Q: The target is inorganic pyrophosphatase from Buchnera aphidicola subsp. Schizaphis graminum: MNLNLIKAGNNIPSDIYVIIEISSNSSPIKYEVDKQSGVLFVDRFIPTPMFYPCNYGYINETLSLDGDPLDVLVPSPYPIQSNVVINCKPVGILKMHDESGNDAKIIAVPNDKVSKEYENINDISDISELLKKQISHFFQYYKTLEKEKWVEIIGWGDHHEAKLEIKNSYDRAKKNTSLK

The starting design is a 93-residue minibinder: GKLSDEELTAMSEADYKMMKVLAKMGKKDGISNKEMHGILRQLVAVLKAAKKASAAEKAALHDKFIKDLKKKMPKAAPADMEEFERNLKVVLQ

How does it sit on the target?

A: Every structure and binding effect here is computed, not measured. On the binder's first helix, D5, L8 and T9 meet a target helix carrying H160, L164 and N168, while D15, Y16 and M19 settle around the target's L65, H97, G101 and N102. The binder's second helix follows the target strand from W150 to I154.

Q: In round one, does H37F make the binder less effective?

A: Yes, it is predicted to bind less well. On helix 2, H37 packs against target W150 and V151 and hydrogen-bonds to E152 and the V151 backbone. Phenylalanine keeps only the W150 contact, suggesting that this strand edge suits a ring with a polar group.

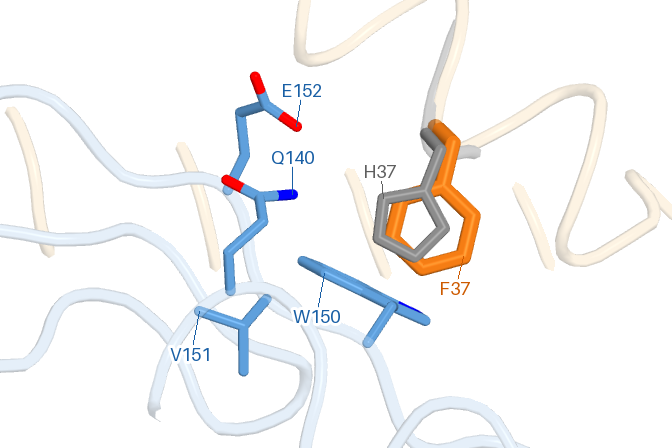
H37F beside target Q140, W150, V151 and E152, with the old side chain gray, the new one orange and target residues blue. Only one of the repeated predictions is pictured each time, with dashes for its possible hydrogen bonds; the description keeps to bonds found in a majority of the models.

Q: Is L47T an upgrade or a downgrade for binding?

A: A predicted downgrade. L47, further along helix 2, only grazes target H97, and threonine makes no lasting contact. A shorter, polar side chain probably reaches less well, and threonine is also less comfortable in a helix.

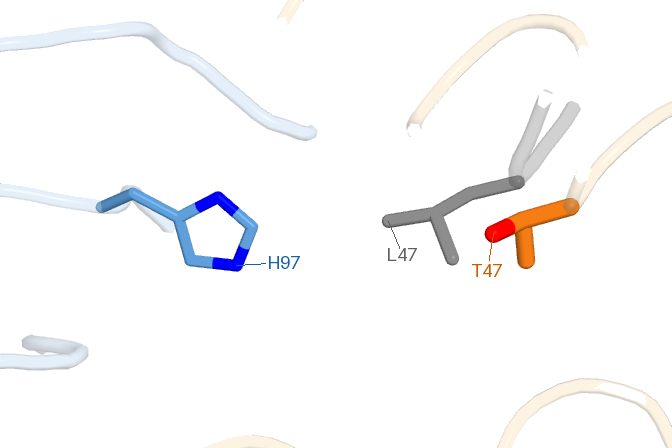
L47T near target H97.

Q: True or false: Y16V, M36L and L40K together strengthen binding.

A: False; predicted binding is far weaker. In the starting design, Y16 lies against the target loops bearing L65 and N102, while M36 and L40 cover target W150. The variant cannot be placed reliably, so its contacts are unknown and no single mutation can be blamed.

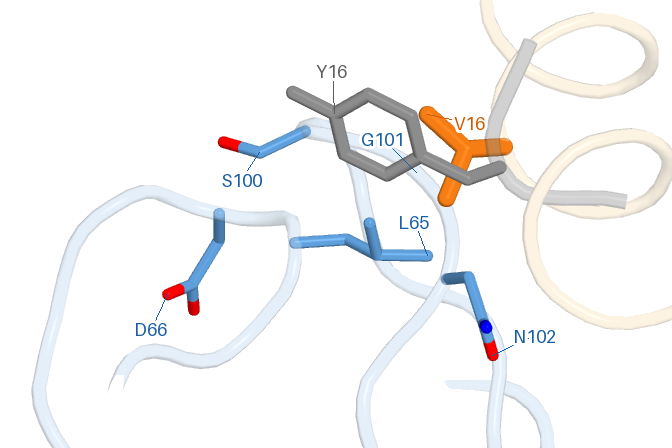
Y16V with target L65, D66, G101 and N102.

Q: Is the effect of D15Y on affinity positive, negative or null?

A: About null, as computed. On helix 1, D15 hydrogen-bonds to target H97 and N102. Tyrosine keeps the H97 bond and rests against target N102 and I154, perhaps trading polar contact for packing. The starting design remains the current lead.

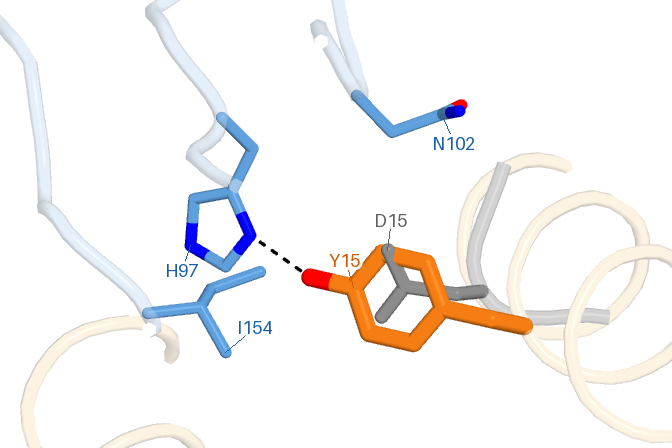
D15Y among target H97, N102 and I154.

Q: Give me a call on L47M: keep, cut or indifferent?

A: Keep; predicted binding improves. Where leucine only brushes target H97, methionine packs against both H97 and I154, and binder K48 also reaches I154. The longer, flexible side chain seems to span a gap that leucine and threonine cannot. L47M joins the current lead.

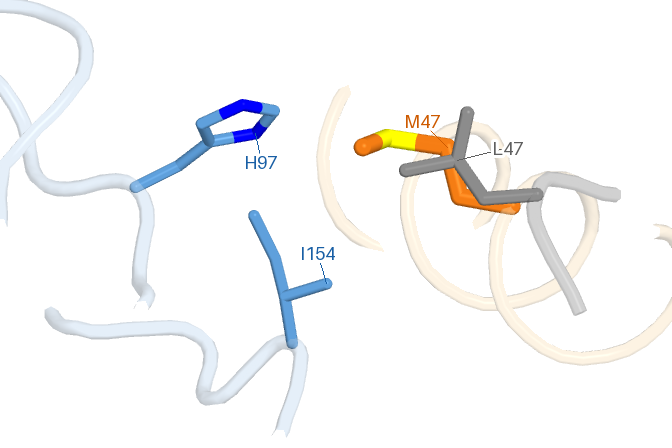
L47M with target H97 and I154.

Q: Suppose I say H37Y would impair recognition of the target. True?

A: Not true; modelled recognition holds steady. Tyrosine stays against target W150 and hydrogen-bonds to the V151 backbone instead of E152. Given the phenylalanine result, its hydroxyl plausibly stands in for histidine's polar nitrogen. The current lead retains H37.

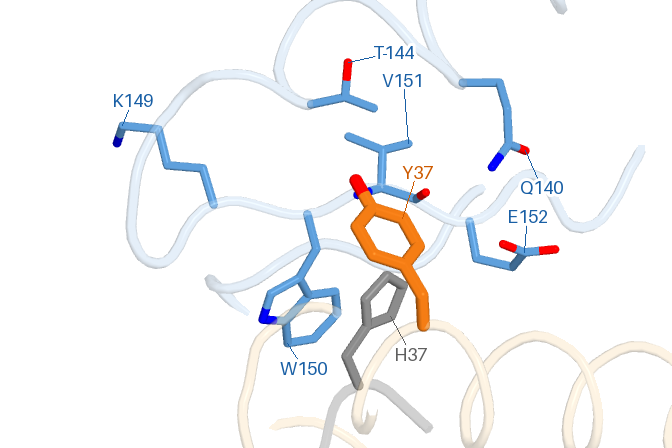
H37Y alongside target W150, V151 and E152.

Q: Does M19V leave the binder less effective?

A: Yes, by prediction. At this helix 1 position, both side chains touch target H97 and G101, so the local contacts don't explain the drop. Elsewhere some contacts appear and others vanish, including binder D5's hydrogen bond to target H160.

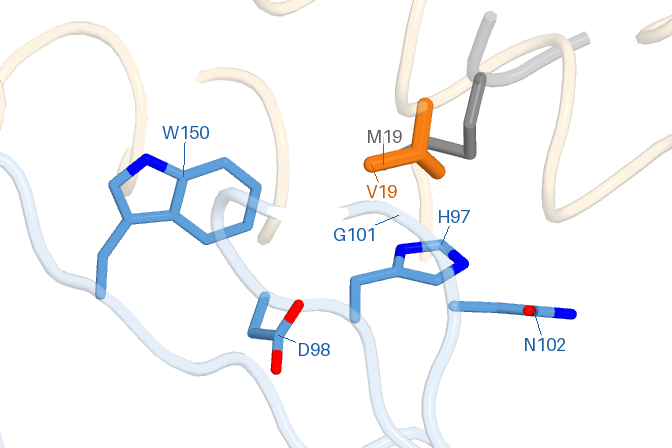
M19V near target H97, G101 and W150.

Q: Is the variant with D15E, M19I and H37R an upgrade or a downgrade?

A: A large downgrade in predicted binding. Binder E15 and I19 still reach target H97, but R37 only skims the strand where histidine holds target W150 and E152. Binder M47 also loses target H97 and I154. Helix 2 may be less well seated, though the mutations' effects can't be separated.

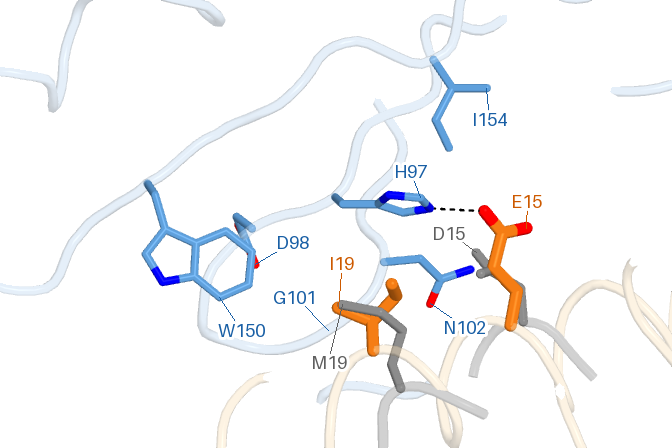
M19I and D15E with target H97, G101, N102 and W150.

Q: True or false: L40A strengthens binding.

A: True, computed binding improves. Alanine, midway along helix 2, touches target W150 just as leucine does, and binder D15 regains a hydrogen bond to target N102 that lapses with L47M. A small, helix-friendly residue may let the binder settle around the bulky tryptophan. L40A is carried forward.

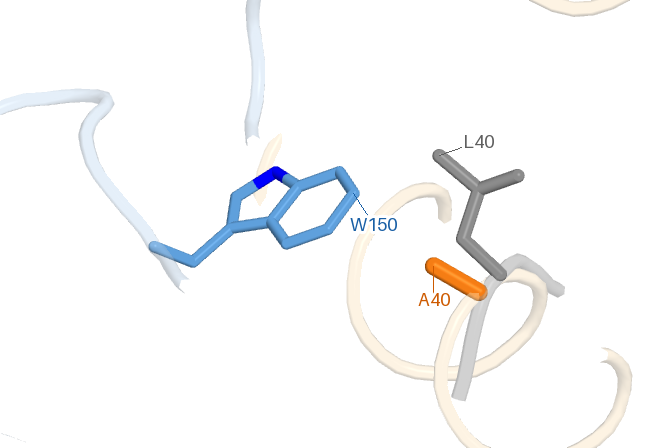
L40A beside target W150.

Q: Taken together, are S12R, A23L and N33G positive, negative or null for affinity?

A: Slightly positive in the prediction. On helix 1, R12 turns serine's glancing contacts into a hydrogen bond with target N102 and a salt bridge with E165. L23 reaches the target loop at E99 and S100, where alanine has no steady contact. On helix 2, G33 swaps asparagine's contacts with target E148 and W150 for a backbone hydrogen bond to E148. All three enter the current lead, with the credit undivided.

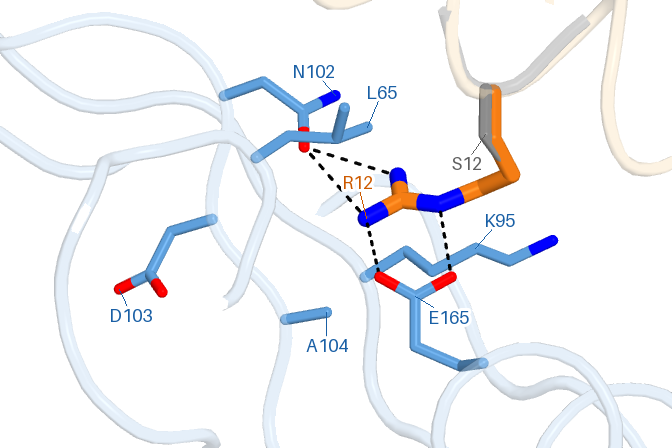
S12R with target L65, N102 and E165.

Q: What's the call on Y16V, S32Y and M36T: keep, cut or indifferent?

A: Cut; expected binding worsens. Binder V16 still touches target L65 and N102, T36 still meets target W150, and Y32, in a binder loop, rests more fully on target E148. With the partners retained, one possible explanation is that the smaller valine and threonine bury less surface and suit their helices poorly.

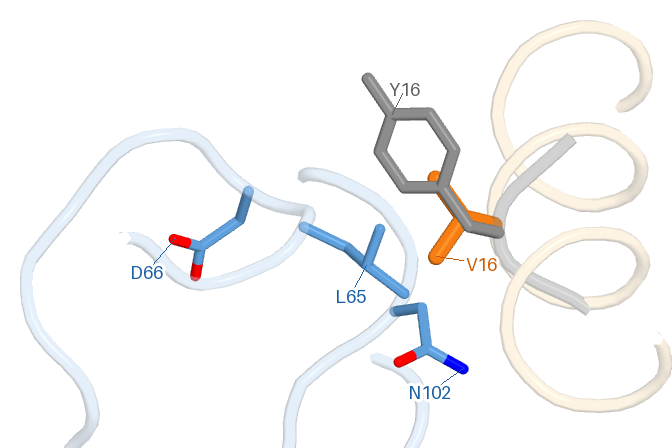
Y16V near target L65, D66 and N102.

Q: Y16H, L23I and G33N would impair recognition. Is that true?

A: No, predicted recognition stays level. Binder H16 keeps a ring against target L65 and hydrogen-bonds to N102, while binder R12 loses its bond there. I23 holds target S100 but not E99, and N33 returns to target E148 and W150. The exchanges appear to balance, and none is kept.

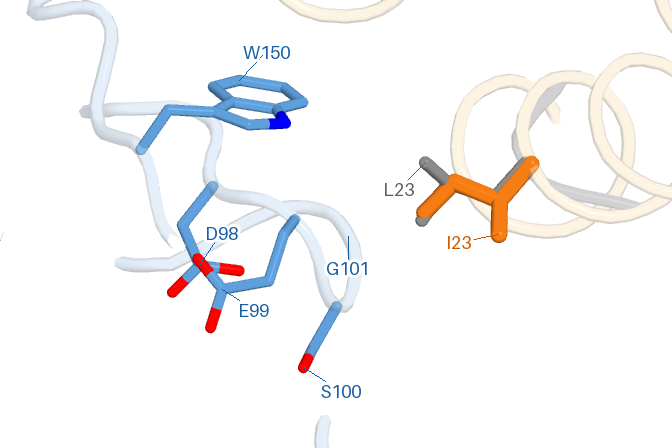
L23I beside target D98, E99, S100 and G101.

Q: Do M19L, L23H and H37R render the binder less effective?

A: Yes, modelled binding is weaker. Binder L19 keeps target H97 and G101, but H23 scarcely meets the loop that leucine rests on. R37 stays on target W150 and forms a salt bridge with E152, yet loses histidine's bond to the V151 backbone. The new charge pair apparently cannot offset this round's losses.

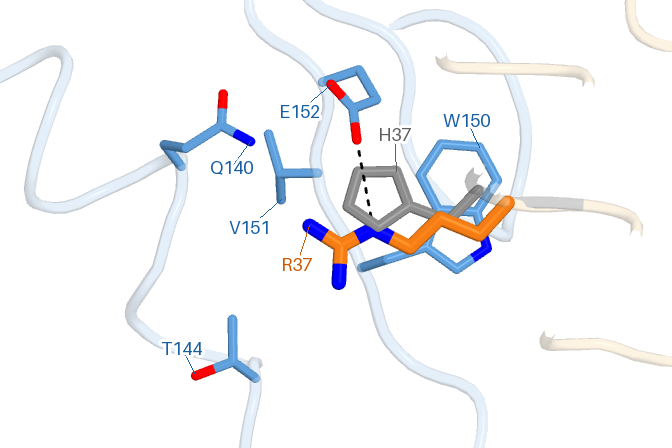
H37R with target W150, V151 and E152.

Q: Upgrade or downgrade: M36Y, H37Y and R41K?

A: A slight downgrade in computed binding. All sit on helix 2, and both tyrosines keep contact with target W150. Y37 bonds to target Q140 in place of V151 and E152, while K41 touches target E152 without arginine's salt bridge. A looser hold on that acidic residue may contribute.

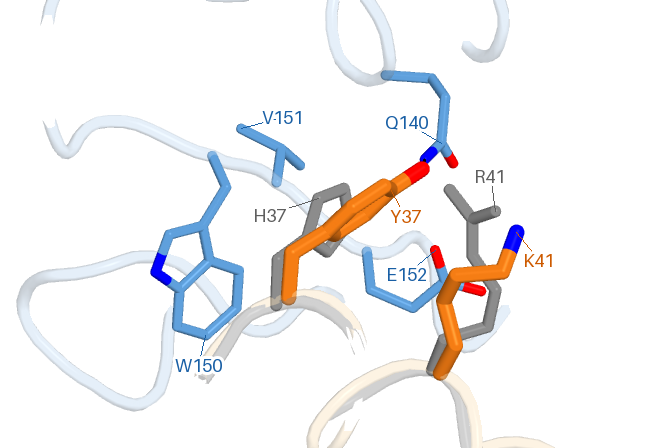
H37Y and R41K with target Q140, W150, V151 and E152.

Q: True or false: Y16R makes binding stronger.

A: False; predicted binding is essentially unchanged. Arginine gives up tyrosine's packing on target N102 but lies against L65 and hydrogen-bonds to its backbone. Its long stem and polar tip may substitute for the ring. The current lead keeps Y16.

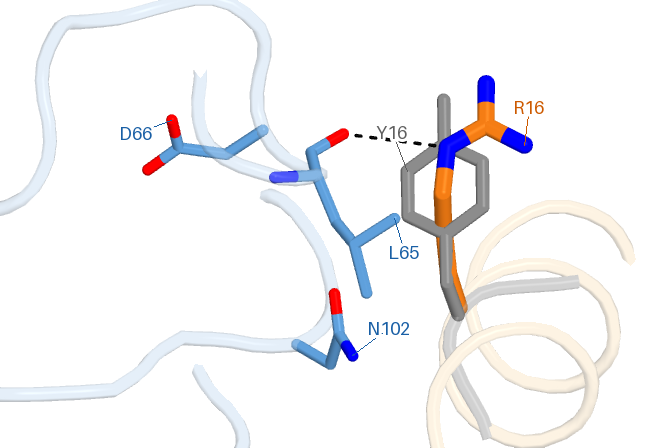
Y16R beside target L65, D66 and N102.

Q: Is the combined effect of M19V, G33N and A60K positive, negative or null?

A: Null for predicted affinity, so none is adopted. Binder V19 retains target H97 and G101, N33 packs against target E148 in place of glycine's backbone bond, and position 60, on helix 3, stays off the interface. M19V alone fares worse in an earlier background, and the contacts don't explain the difference.

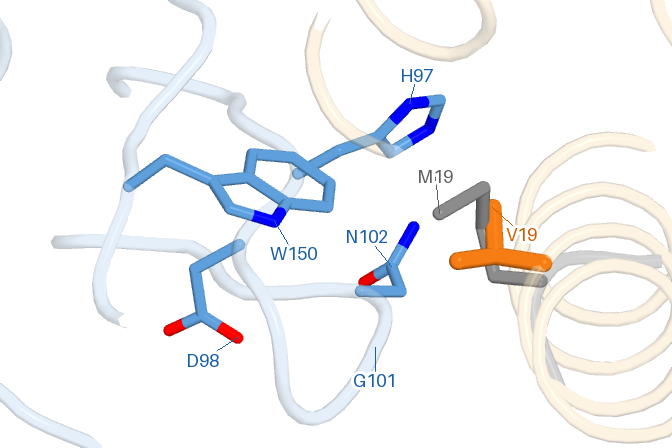
M19V among target H97, G101 and N102.

Q: Keep, cut or indifferent on R12E, Y16H and A55P?

A: Indifferent; modelled binding is flat, and the current lead stands. Binder E12 touches target L65 but replaces the E165 salt bridge with a pairing of like charges. H16 supplies a hydrogen bond to target N102 as position 12 loses one, and position 55, on helix 3, has no steady contact either way. The salt bridge thus seems dispensable, at least in this combination.

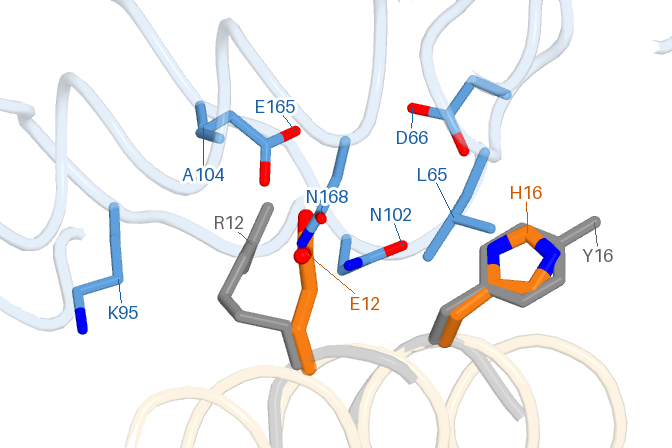
R12E and Y16H with target L65, N102 and E165.

Q: Would it be true to say D15Q impairs recognition?

A: True, though the predicted loss is slight. Aspartate hydrogen-bonds to target H97 and N102, whereas glutamine merely grazes target K95 and N102. Binder L43 and M47 also come away from H97. Since tyrosine keeps the H97 bond at no apparent cost, that bond may matter more than the charge.

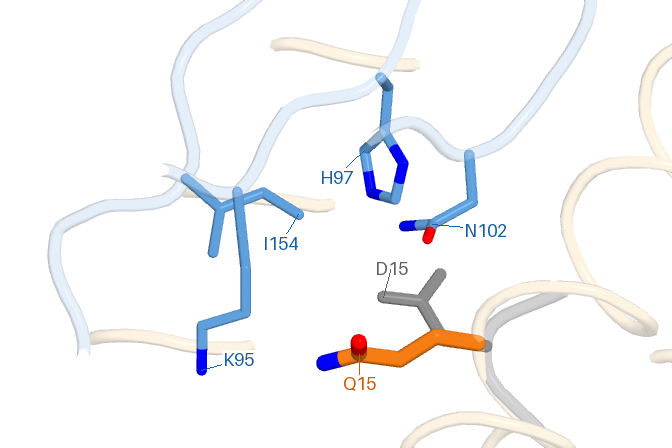
D15Q near target K95, H97, N102 and I154.

Q: Which design comes out best overall?

A: The one carrying S12R, A23L, N33G, L40A and L47M, which has a confidently modelled interface and is predicted to bind far better than the start: GKLSDEELTAMREADYKMMKVLLKMGKKDGISGKEMHGIARQLVAVMKAAKKASAAEKAALHDKFIKDLKKKMPKAAPADMEEFERNLKVVLQ

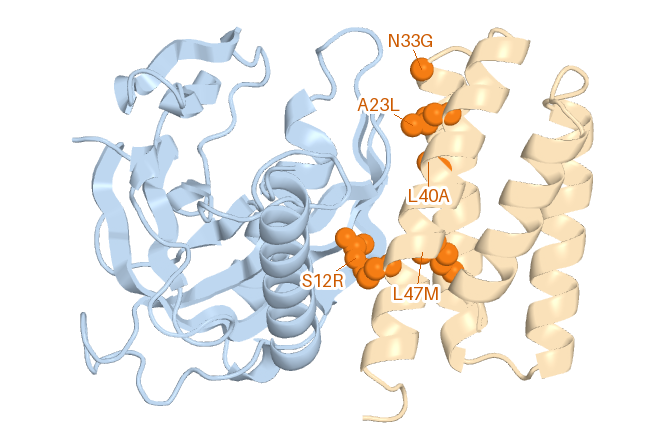
The whole final complex, with the target pale blue, the binder pale orange and side chains that differ from the start as orange spheres.

Q: So what does this target want from a binder?

A: The predictions favor side chains sized to fit the target strands around H97, W150 and I154. The clearest gains are a long, flexible methionine at binder position 47 and a small alanine at 40. They also favor a hydrogen-bonding ring at 37, histidine or tyrosine, and a residue at 15 that bonds to target H97. Methionine is the safer choice at 19.

Evidence from grouped mutations is less certain, but supports binder M36 on target W150, R41 on target E152, and the set of R12, L23 and G33. Binder position 16 accepts tyrosine, histidine or arginine against target L65.

The predictions argue against phenylalanine at 37, threonine at 47 and, mildly, glutamine at 15. Valine at 16, arginine at 37 and lysine at 40 appear only in losing combinations, so they are suspect without being individually to blame.